The target is an alpha/beta fold hydrolase from Streptomyces.

Target sequence: MGEDWGAAVAYAVAAFHRPKVVQLVFQETRLPGLRVPDLGPLAAEDPRTGWHRSLFGLPHYPELLIAGRERAFWTYFMRRIMWDPSAYTDVDENEYTRGLEEPGGNHAVFELYRATETDADQNRPQFAVPLECPVLAVGGRAYLAAEPGEQMAQVAVNVTPVVIEQAGHNIPLEAPVALGRCYLDFFATAEE

Starting minibinder sequence: MELEEFMAKQNEIFLKRLRELAEFMDDKDERERMEKLVKKVKKKIADDGSILYVNGSFVLFKD

Computed backbone of the complex, before any changes:
């Protein structure tokens, strides 16, 4: 599943159903349509990560290029966005690539990336009314870092930003204890 | 895949990940608190999908 899809769904639910939503956790994603804080000219074009949005957005080409090599491609991709690539074991590789090797699996992922501008258009009107529910915004130091917190600060009034130091994109795999403590603190605060 | 079925699968993944986080907690108090959180999440899912989890992000709904 693409990060853009998760961001669009979680934020959209919170924004379109405000009276029903008690808490939001916005983790390791970018919200389509929101201005990304200026991290320098190369942050969005980081050779380790930025190229994939350009490739995945092209009609048909990413499917064509990775056909027959899905496992190798996704293993390389997943490891590049981690703090310690050795944390991504053969068991993790089998778990993450299984659906992507089935017919149509890659296409579904790339269609999520292709929907980014539509998602952006849908989100923009909601930015004018900040979320009032508590928001926990979590980033891994090796990937999005402070970006989830900085994004949520533009669209929510009660944001707890957290950067997990020894993690990249897959925080539950890379730093489960730190993430668990982060959740415990957040849910204890919201119960007050 | 139907939306309801998709959400049910996502909630199962979320519960699994929370249980895995609890298993890593060495401190007895932290583990008990995480186990309590797992029970709350499980109850909210059973009470009409009060939670939506997608790819590391999630919302909690009112009871």
């Amino acid at each position: 599943m693409g990060e853009d899809w998760g961001a669009a769904v979680a934020y959209a639910v919170a924004a379109f159903h405000r009276p029903k939503v008690v808490q939001l956790v916005f983790q390791e994603t970018r919200l389509p349509g929101l201005r990304v804080p200026d991290l320098g000219p190369l942050a969005a074009e980081d050779p380790r990560t930025g190229w994939h949005r350009s490739l995945f957005g092209l009609p048909h080409y990413p499917e064509l290029l990775i056909a027959g090599r899905e496992r190798a491609f996704w293993t390389y991709f997943m490891r590049r966005i981690m703090w310690d690539p050795s944390a991504y074991t053969d068991v993790d590789e089998n778990e993450y690539t299984r659906g992507l090797e089935e017919p149509g699996g890659n296409h579904a992922v790339f269609e999520l990336y292709r929907a980014t501008e539509t998602d952006a258009d849908q989100n923009r009107p909601q930015f004018a009314v900040p979320l009032e529910c508590p928001v926990l915004a979590v980033g891994g130091r090796a990937y999005l870092a402070a970006e989830p917190g900085e994004q949520m600060a533009q669209v929510a009034v009660n944001v707890t930003p957290v950067v997990i130091e020894q993690a990249g994109h897959n925080i539950p795999l890379e730093a489960p204890v730190a993430l668990g403590r982060c959740y415990l603190d957040f849910f204890a605060t919201a119960e007050e | 895949m139907e939306l309801e079925e998709f959400m049910a699968k996502q909630n199962e993944i979320f519960l699994k990940r929370l249980r895995e986080l609890a298993e890593f907690m060495d401190d007895k108090d932290e583990r008990e608190r995480m186990e309590k959180l797992v029970k709350k999440v499980k109850k909210k899912i059973a009470d009409d999908g009060s939670i939506l989890y997608v790819n590391g992000s999630f919302v909690l709904f009112k009871d």

All structures and binding outcomes here are computational predictions, and none has been measured.

Design 1. The template, meaning the best binder so far, is at first the starting sequence. What does K40F do, given that binder Lys40, in helix 2, forms a salt bridge with target Glu191?

Result: Predicted binding is unchanged, so the template stays. The new ring only grazes target Phe187, and the lost salt bridge appears dispensable.

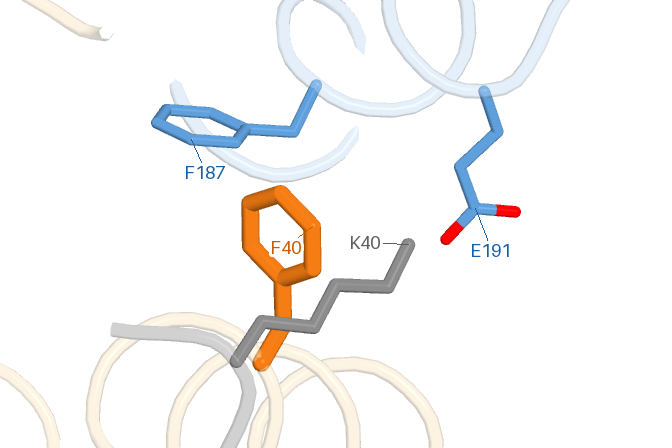
K40F is shown near target Phe187 and Glu191, with the old side chain gray, the new one orange and target residues blue. Dashes in these pictures mark polar contacts in a single prediction; the discussion ignores those that don't recur across predictions.

Design 2. Binder Phe6, in helix 1, has no stable target contact, while Met34, in helix 2, rests on target Gly180 and Leu184. How does F6M + M34W fare?

Result: It underperforms in silico and cannot be placed reliably on the target. Tryptophan may be too bulky for the close approach at target Gly180, though F6M could contribute.

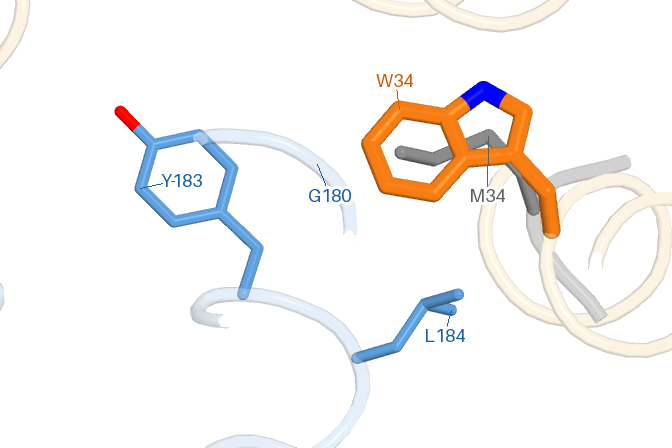
M34W is shown with target Gly180, Tyr183 and Leu184.

Design 3. Binder Arg33, in helix 2, lies against target Leu184, and Ser57, in strand 2, hydrogen-bonds to the backbone of target Gln27. What follows from R33I + S57F?

Result: Predicted binding is reduced, and the binding geometry becomes uncertain. Neither new side chain can hydrogen-bond, which may matter at either site.

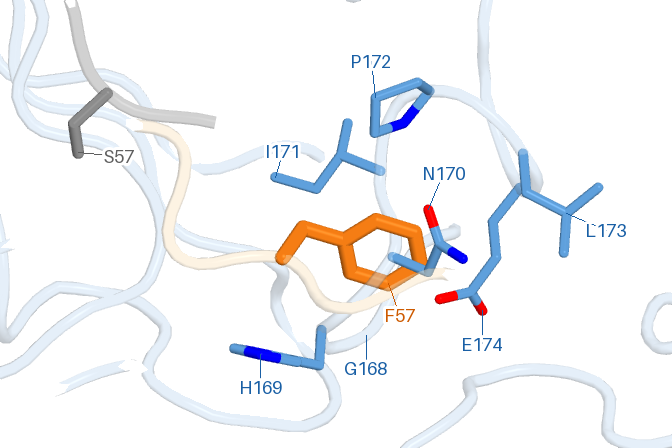
S57F, overlaid on the template's pose, is shown near target residues Gly168 through Glu174.

Design 4. Binder Lys62, just past strand 2, hydrogen-bonds to the backbone of target Pro19 and Lys20, touching both and Val22. Does K62R make a difference?

Result: Predicted binding holds level, and the mutation is not kept. Arginine retains the hydrogen bonds and the target Val22 contact, which may be what counts here.

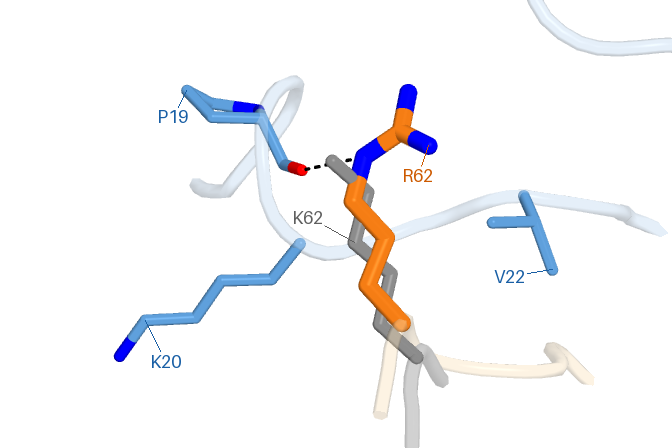
K62R is shown with target Pro19, Lys20 and Val22.

Design 5. Binder Lys16, in helix 1, makes no lasting contact with the target. What about K16F?

Result: There is no predicted change. Phenylalanine finds no steady partner either, so its hydrophobic surface probably goes unused.

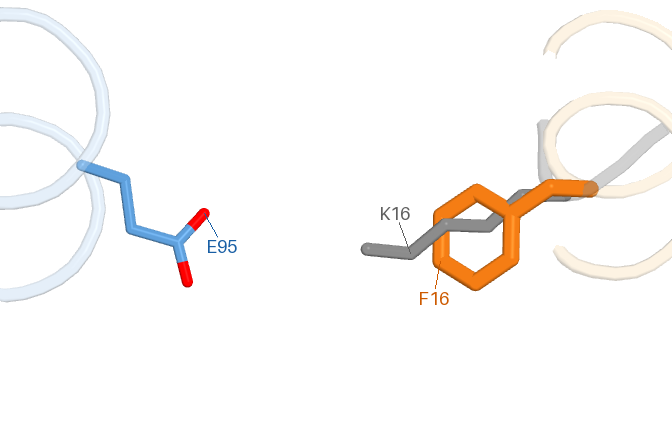
K16F is shown with target Glu95.

Design 6. Binder Arg33 touches target Leu184. Leu60, in strand 2, pairs its backbone with target Val22 and Gln23 and contacts Gln23 and Phe187. How does R33F + L60R compare?

Result: This is a predicted loss, with no dependable placement of the binder. A charge beside target Phe187 may be costly, as may losing binder Arg33.

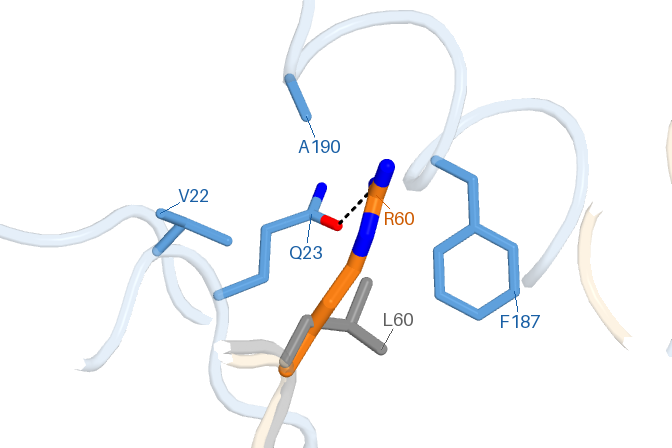
L60R is shown with target Val22, Gln23, Phe187 and Ala190.

Design 7. Binder Glu20, in helix 1, has no regular partner, and Gly56, in the turn between the strands, skims target Val25, Gln27 and Tyr183. What does E20Y + G56D do?

Result: Predicted binding is improved, and this becomes the template. Binder Tyr20 brushes target Pro172, Leu173 and Pro176, Asp56 remains in light contact, and Arg17 now rests on target Pro172. Covering this proline-rich patch may help, but neither mutation is tested alone.

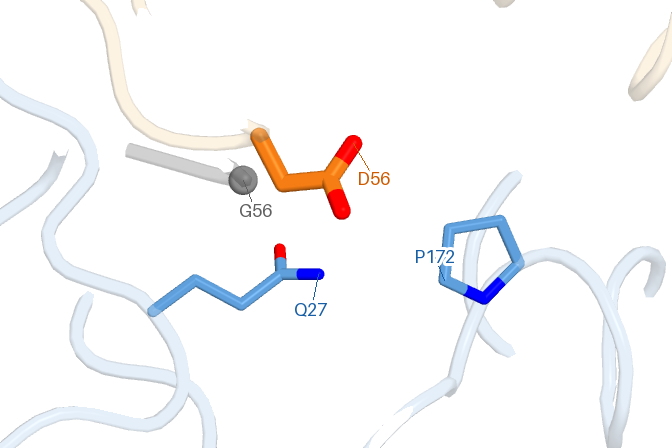
G56D is shown with target Gln27 and Pro172.

Design 8. Binder Met25, in the loop between the helices, contacts target Val177 and Gly180, while Leu37, in helix 2, contacts target Leu184 and Phe187. What happens with M25N + L37R?

Result: The predicted loss is large, and no trustworthy arrangement emerges. Both mutations put polar groups against a hydrophobic surface, a likely cause.

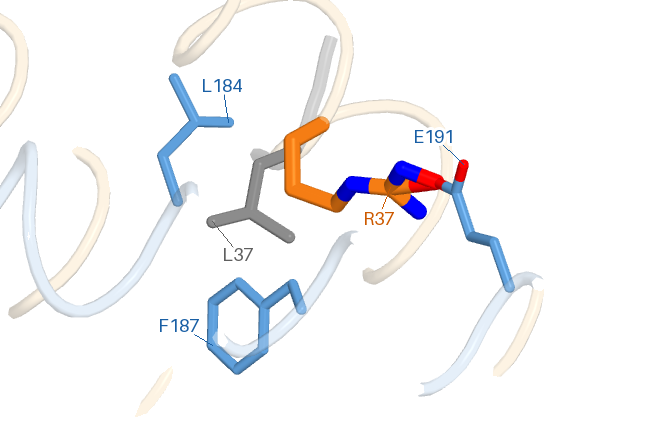
L37R is shown with target Leu184, Phe187 and Glu191.

Design 9. Binder Glu30, in helix 2, forms a salt bridge with target Arg181, and Phe61, in strand 2, covers target Val13, Lys20 and Val21. How does E30Y + F61I perform?

Result: It underperforms the template in silico. Tyrosine lies against target Arg181 and Leu184 without the charge pairing, and isoleucine loses target Val21. Either loss could be responsible.

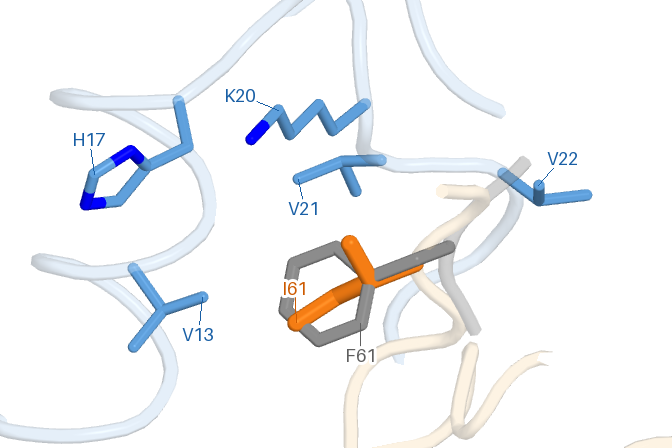
F61I is shown with target Val13, His17, Lys20, Val21 and Val22.

Design 10. Binder Asp56 sits lightly against target Val25, Gln27, Pro172 and Tyr183, and Val59, in strand 2, meets target Ala10 and Val21. What comes of D56Q + V59L?

Result: Predicted binding is unchanged, and neither mutation is kept. Glutamine hydrogen-bonds to target Gln27 and the His169 backbone, while leucine trades target Val21 for Val13 and Leu24. Added contacts do not guarantee a predicted gain.

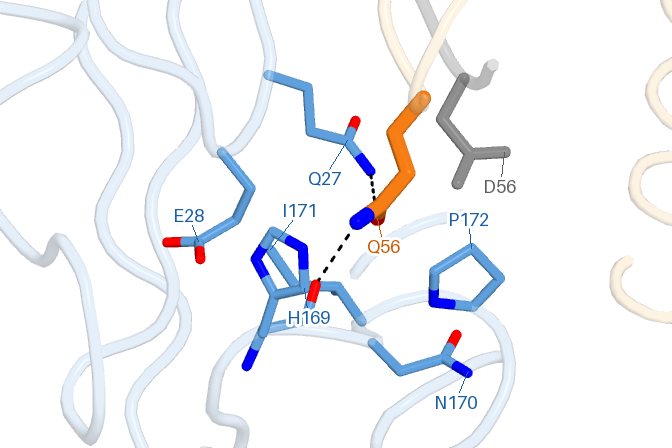
D56Q is shown with target Gln27, Glu28, His169 and Pro172.

Design 11. Binder Arg17, in helix 1, touches target Pro172. Phe58, in strand 2, pairs its backbone with target Val25 and nestles against Val25, Tyr183 and Phe187. What is the effect of R17N + F58E?

Result: Predicted binding stays about the same, and the template stands. The binder shifts, Asn17 has no stable partner, and Glu58 just reaches target Asn170. The contacts do not explain why so much can be lost without penalty.

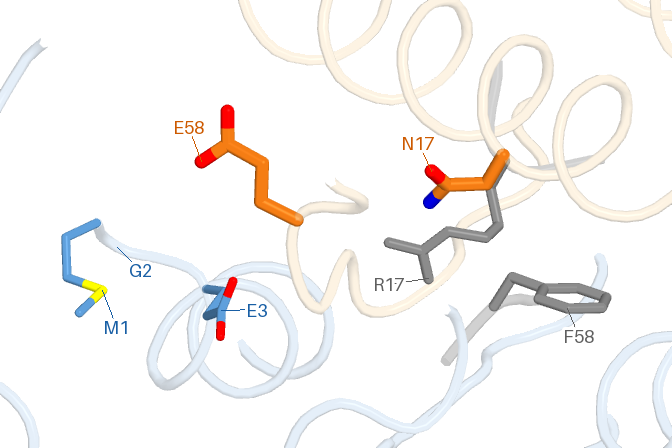
R17N + F58E is shown near target Met1, Gly2 and Glu3, with the old binder overlaid on the new pose.

Design 12. Binder Ser57 now touches target Ala7 and hydrogen-bonds to the backbone of target Val25 and Gln27. What does S57N do?

Result: It outperforms in silico and becomes the template. Asparagine keeps the bond to target Gln27 and lies against Gly6 and Ala7. The binder shifts: Phe6 meets target Trp5, Glu30 reaches target Leu184, Arg33 bonds to that leucine's backbone, and Lys40 loses its salt bridge. The gain may come from this reseating as much as from local fit.

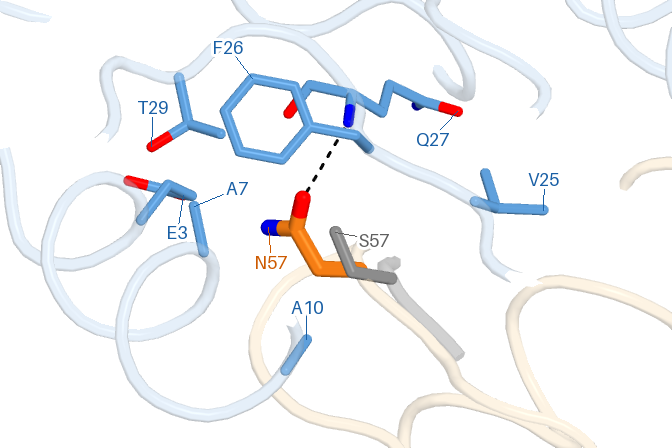
S57N is shown with target Ala7, Val25 and Gln27.

Design 13. Binder Phe6 rests on target Trp5, and Met25 on target Gly180. How does F6Y + M25H fare?

Result: Predicted binding is sharply reduced. Tyrosine loses target Trp5, and histidine sits on target Val177 and Gly180. Binder Arg33 swaps its backbone bond for a salt bridge with target Asp185. As with asparagine, a polar residue at binder position 25 may be unsuitable, though F6Y could share the blame.

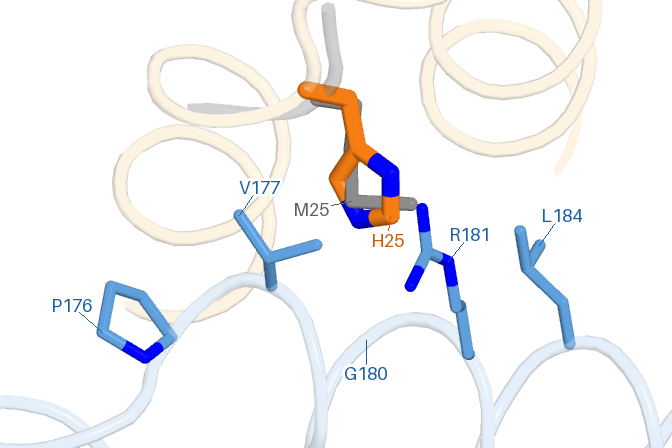
M25H is shown with target Val177, Gly180 and Leu184.

Design 14. Binder Arg33 touches target Leu184 and bonds to its backbone, while Asp56 leans on target Gln27. What does R33M + D56R yield?

Result: It yields a predicted loss, although the new arginine forms a salt bridge with target Glu3 and bonds to the Gln27 and Glu28 backbone. Methionine still touches target Leu184 but loses the hydrogen bond. Every hydrophobic replacement of binder Arg33 has underperformed, always alongside another mutation, so its polar tip may matter.

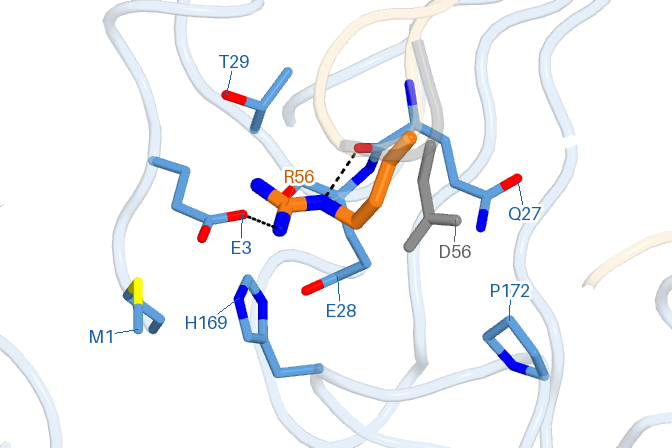
D56R is shown with target Glu3, Gln27 and Glu28.

Design 15. Binder Leu37 sits against target Phe187. Does L37F change anything?

Result: Predicted binding is unchanged, and leucine stays. Phenylalanine keeps the same partner, suggesting that either hydrophobic side chain serves.

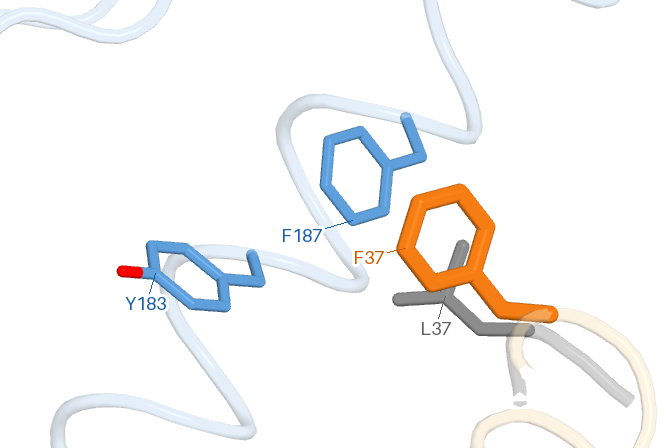
L37F is shown with target Tyr183 and Phe187.

Design 16. Binder Glu30 pairs with target Arg181 and touches Leu184. How does E30D compare?

Result: The two perform alike in silico, and glutamate stays. The binder adopts a different pose, yet aspartate retains the salt bridge and the target Leu184 contact. Charge may matter more than length here.

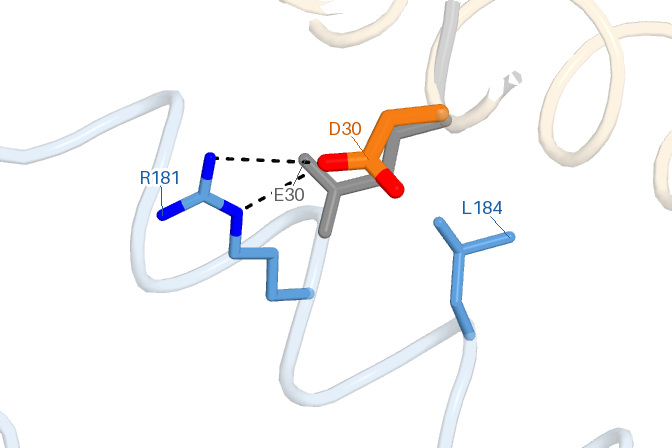
E30D is shown with target Arg181 and Leu184.

Design 17. Binder Phe24, in helix 1, lies on target Pro176, and Leu52, in strand 1, on target Val13. What happens with F24H + L52V?

Result: This is a predicted gain and the new template. Both residues keep their partners, while binder Val54, Val59 and Phe61 pick up target Val9, Val13 and His17, respectively. The smaller valine may let the strands settle closer, though histidine's share is unknown.

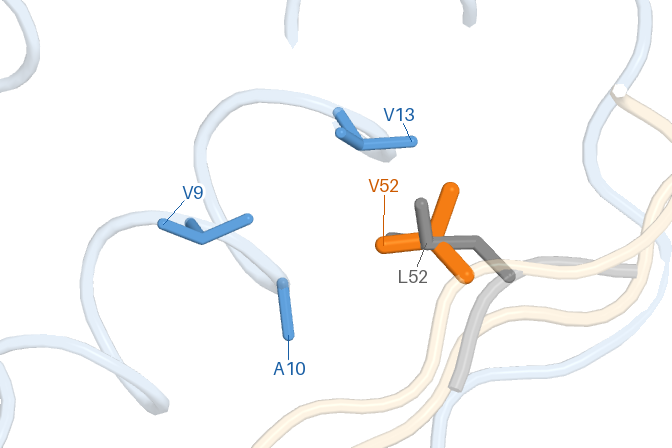
L52V is shown with target Val9, Ala10 and Val13.

Design 18. Binder Met25 touches target Gly180, and Phe61 covers target Val13, His17, Lys20 and Val21. What does M25L + F61L do?

Result: Predicted binding is improved, and both mutations are kept. Binder Leu25 rests on target Val177, and Leu21 gains target Gly180. Binder Leu61 loses target His17 but, unlike isoleucine, retains Val21. Leucine's shape may suit either hydrophobic site.

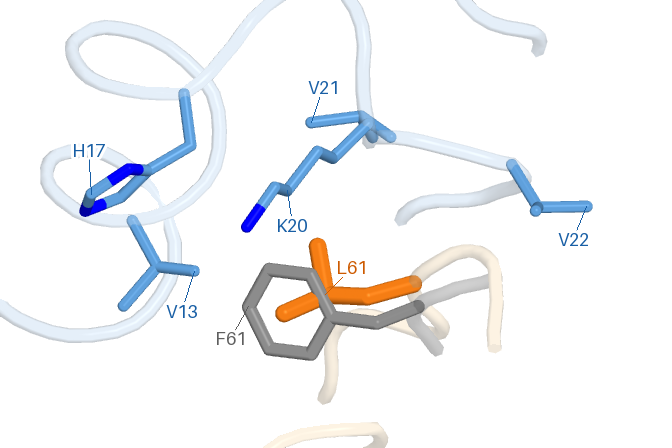
F61L is shown with target Val13, His17, Lys20 and Val21.

Design 18 is the best overall, far outperforming the start in silico with a confidently modelled interface. It carries E20Y + F24H + M25L + L52V + G56D + S57N + F61L.

Final sequence: MELEEFMAKQNEIFLKRLRYLAEHLDDKDERERMEKLVKKVKKKIADDGSIVYVNDNFVLLKD

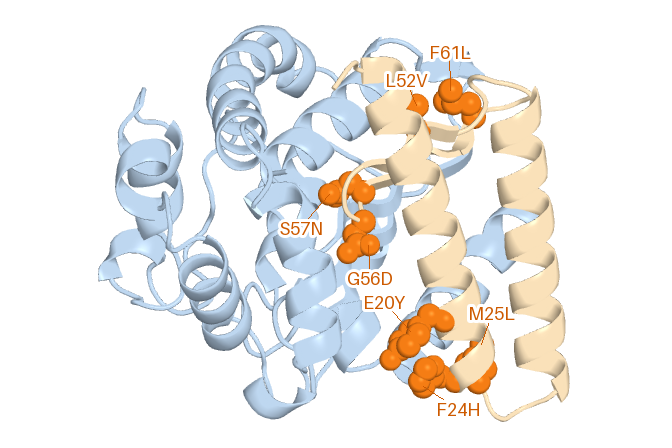
The final complex shows the target in pale blue, the binder in pale orange and the mutated side chains as orange spheres.

The predictions favor a binder that covers the target's helical face from Pro176 to Phe187 with hydrophobic side chains. Binder Leu18, Leu21, Leu25, Met34 and Leu37 provide this cover, with phenylalanine also tolerated at 37, while Tyr20 and His24 lay rings against target Pro176. Polar support comes from an acid at binder position 30, facing target Arg181, and from Arg33, bonded to the target Leu184 backbone.

They also favor a strand, binder residues 58 to 62, that pairs its backbone with target Lys20 through Val25. Binder Phe58 and Leu60 meet target Phe187, although one design loses Phe58 without a predicted penalty. Medium-sized aliphatic residues at binder positions 52, 59 and 61 surround target Val13. Asparagine at binder position 57, bonded to the target Gln27 backbone, is the only mutation to give a predicted gain on its own.

The changes to avoid are inferred from paired mutations, so each is tentative. In the binder, they are polar residues at 25, arginine at 37, 56 or 60, bulky rings at 34 or 57, hydrophobic replacements at 30 or 33, isoleucine at 61, and replacing Phe6. Adding phenylalanine at the binder's peripheral positions 16 and 40 brings no predicted benefit.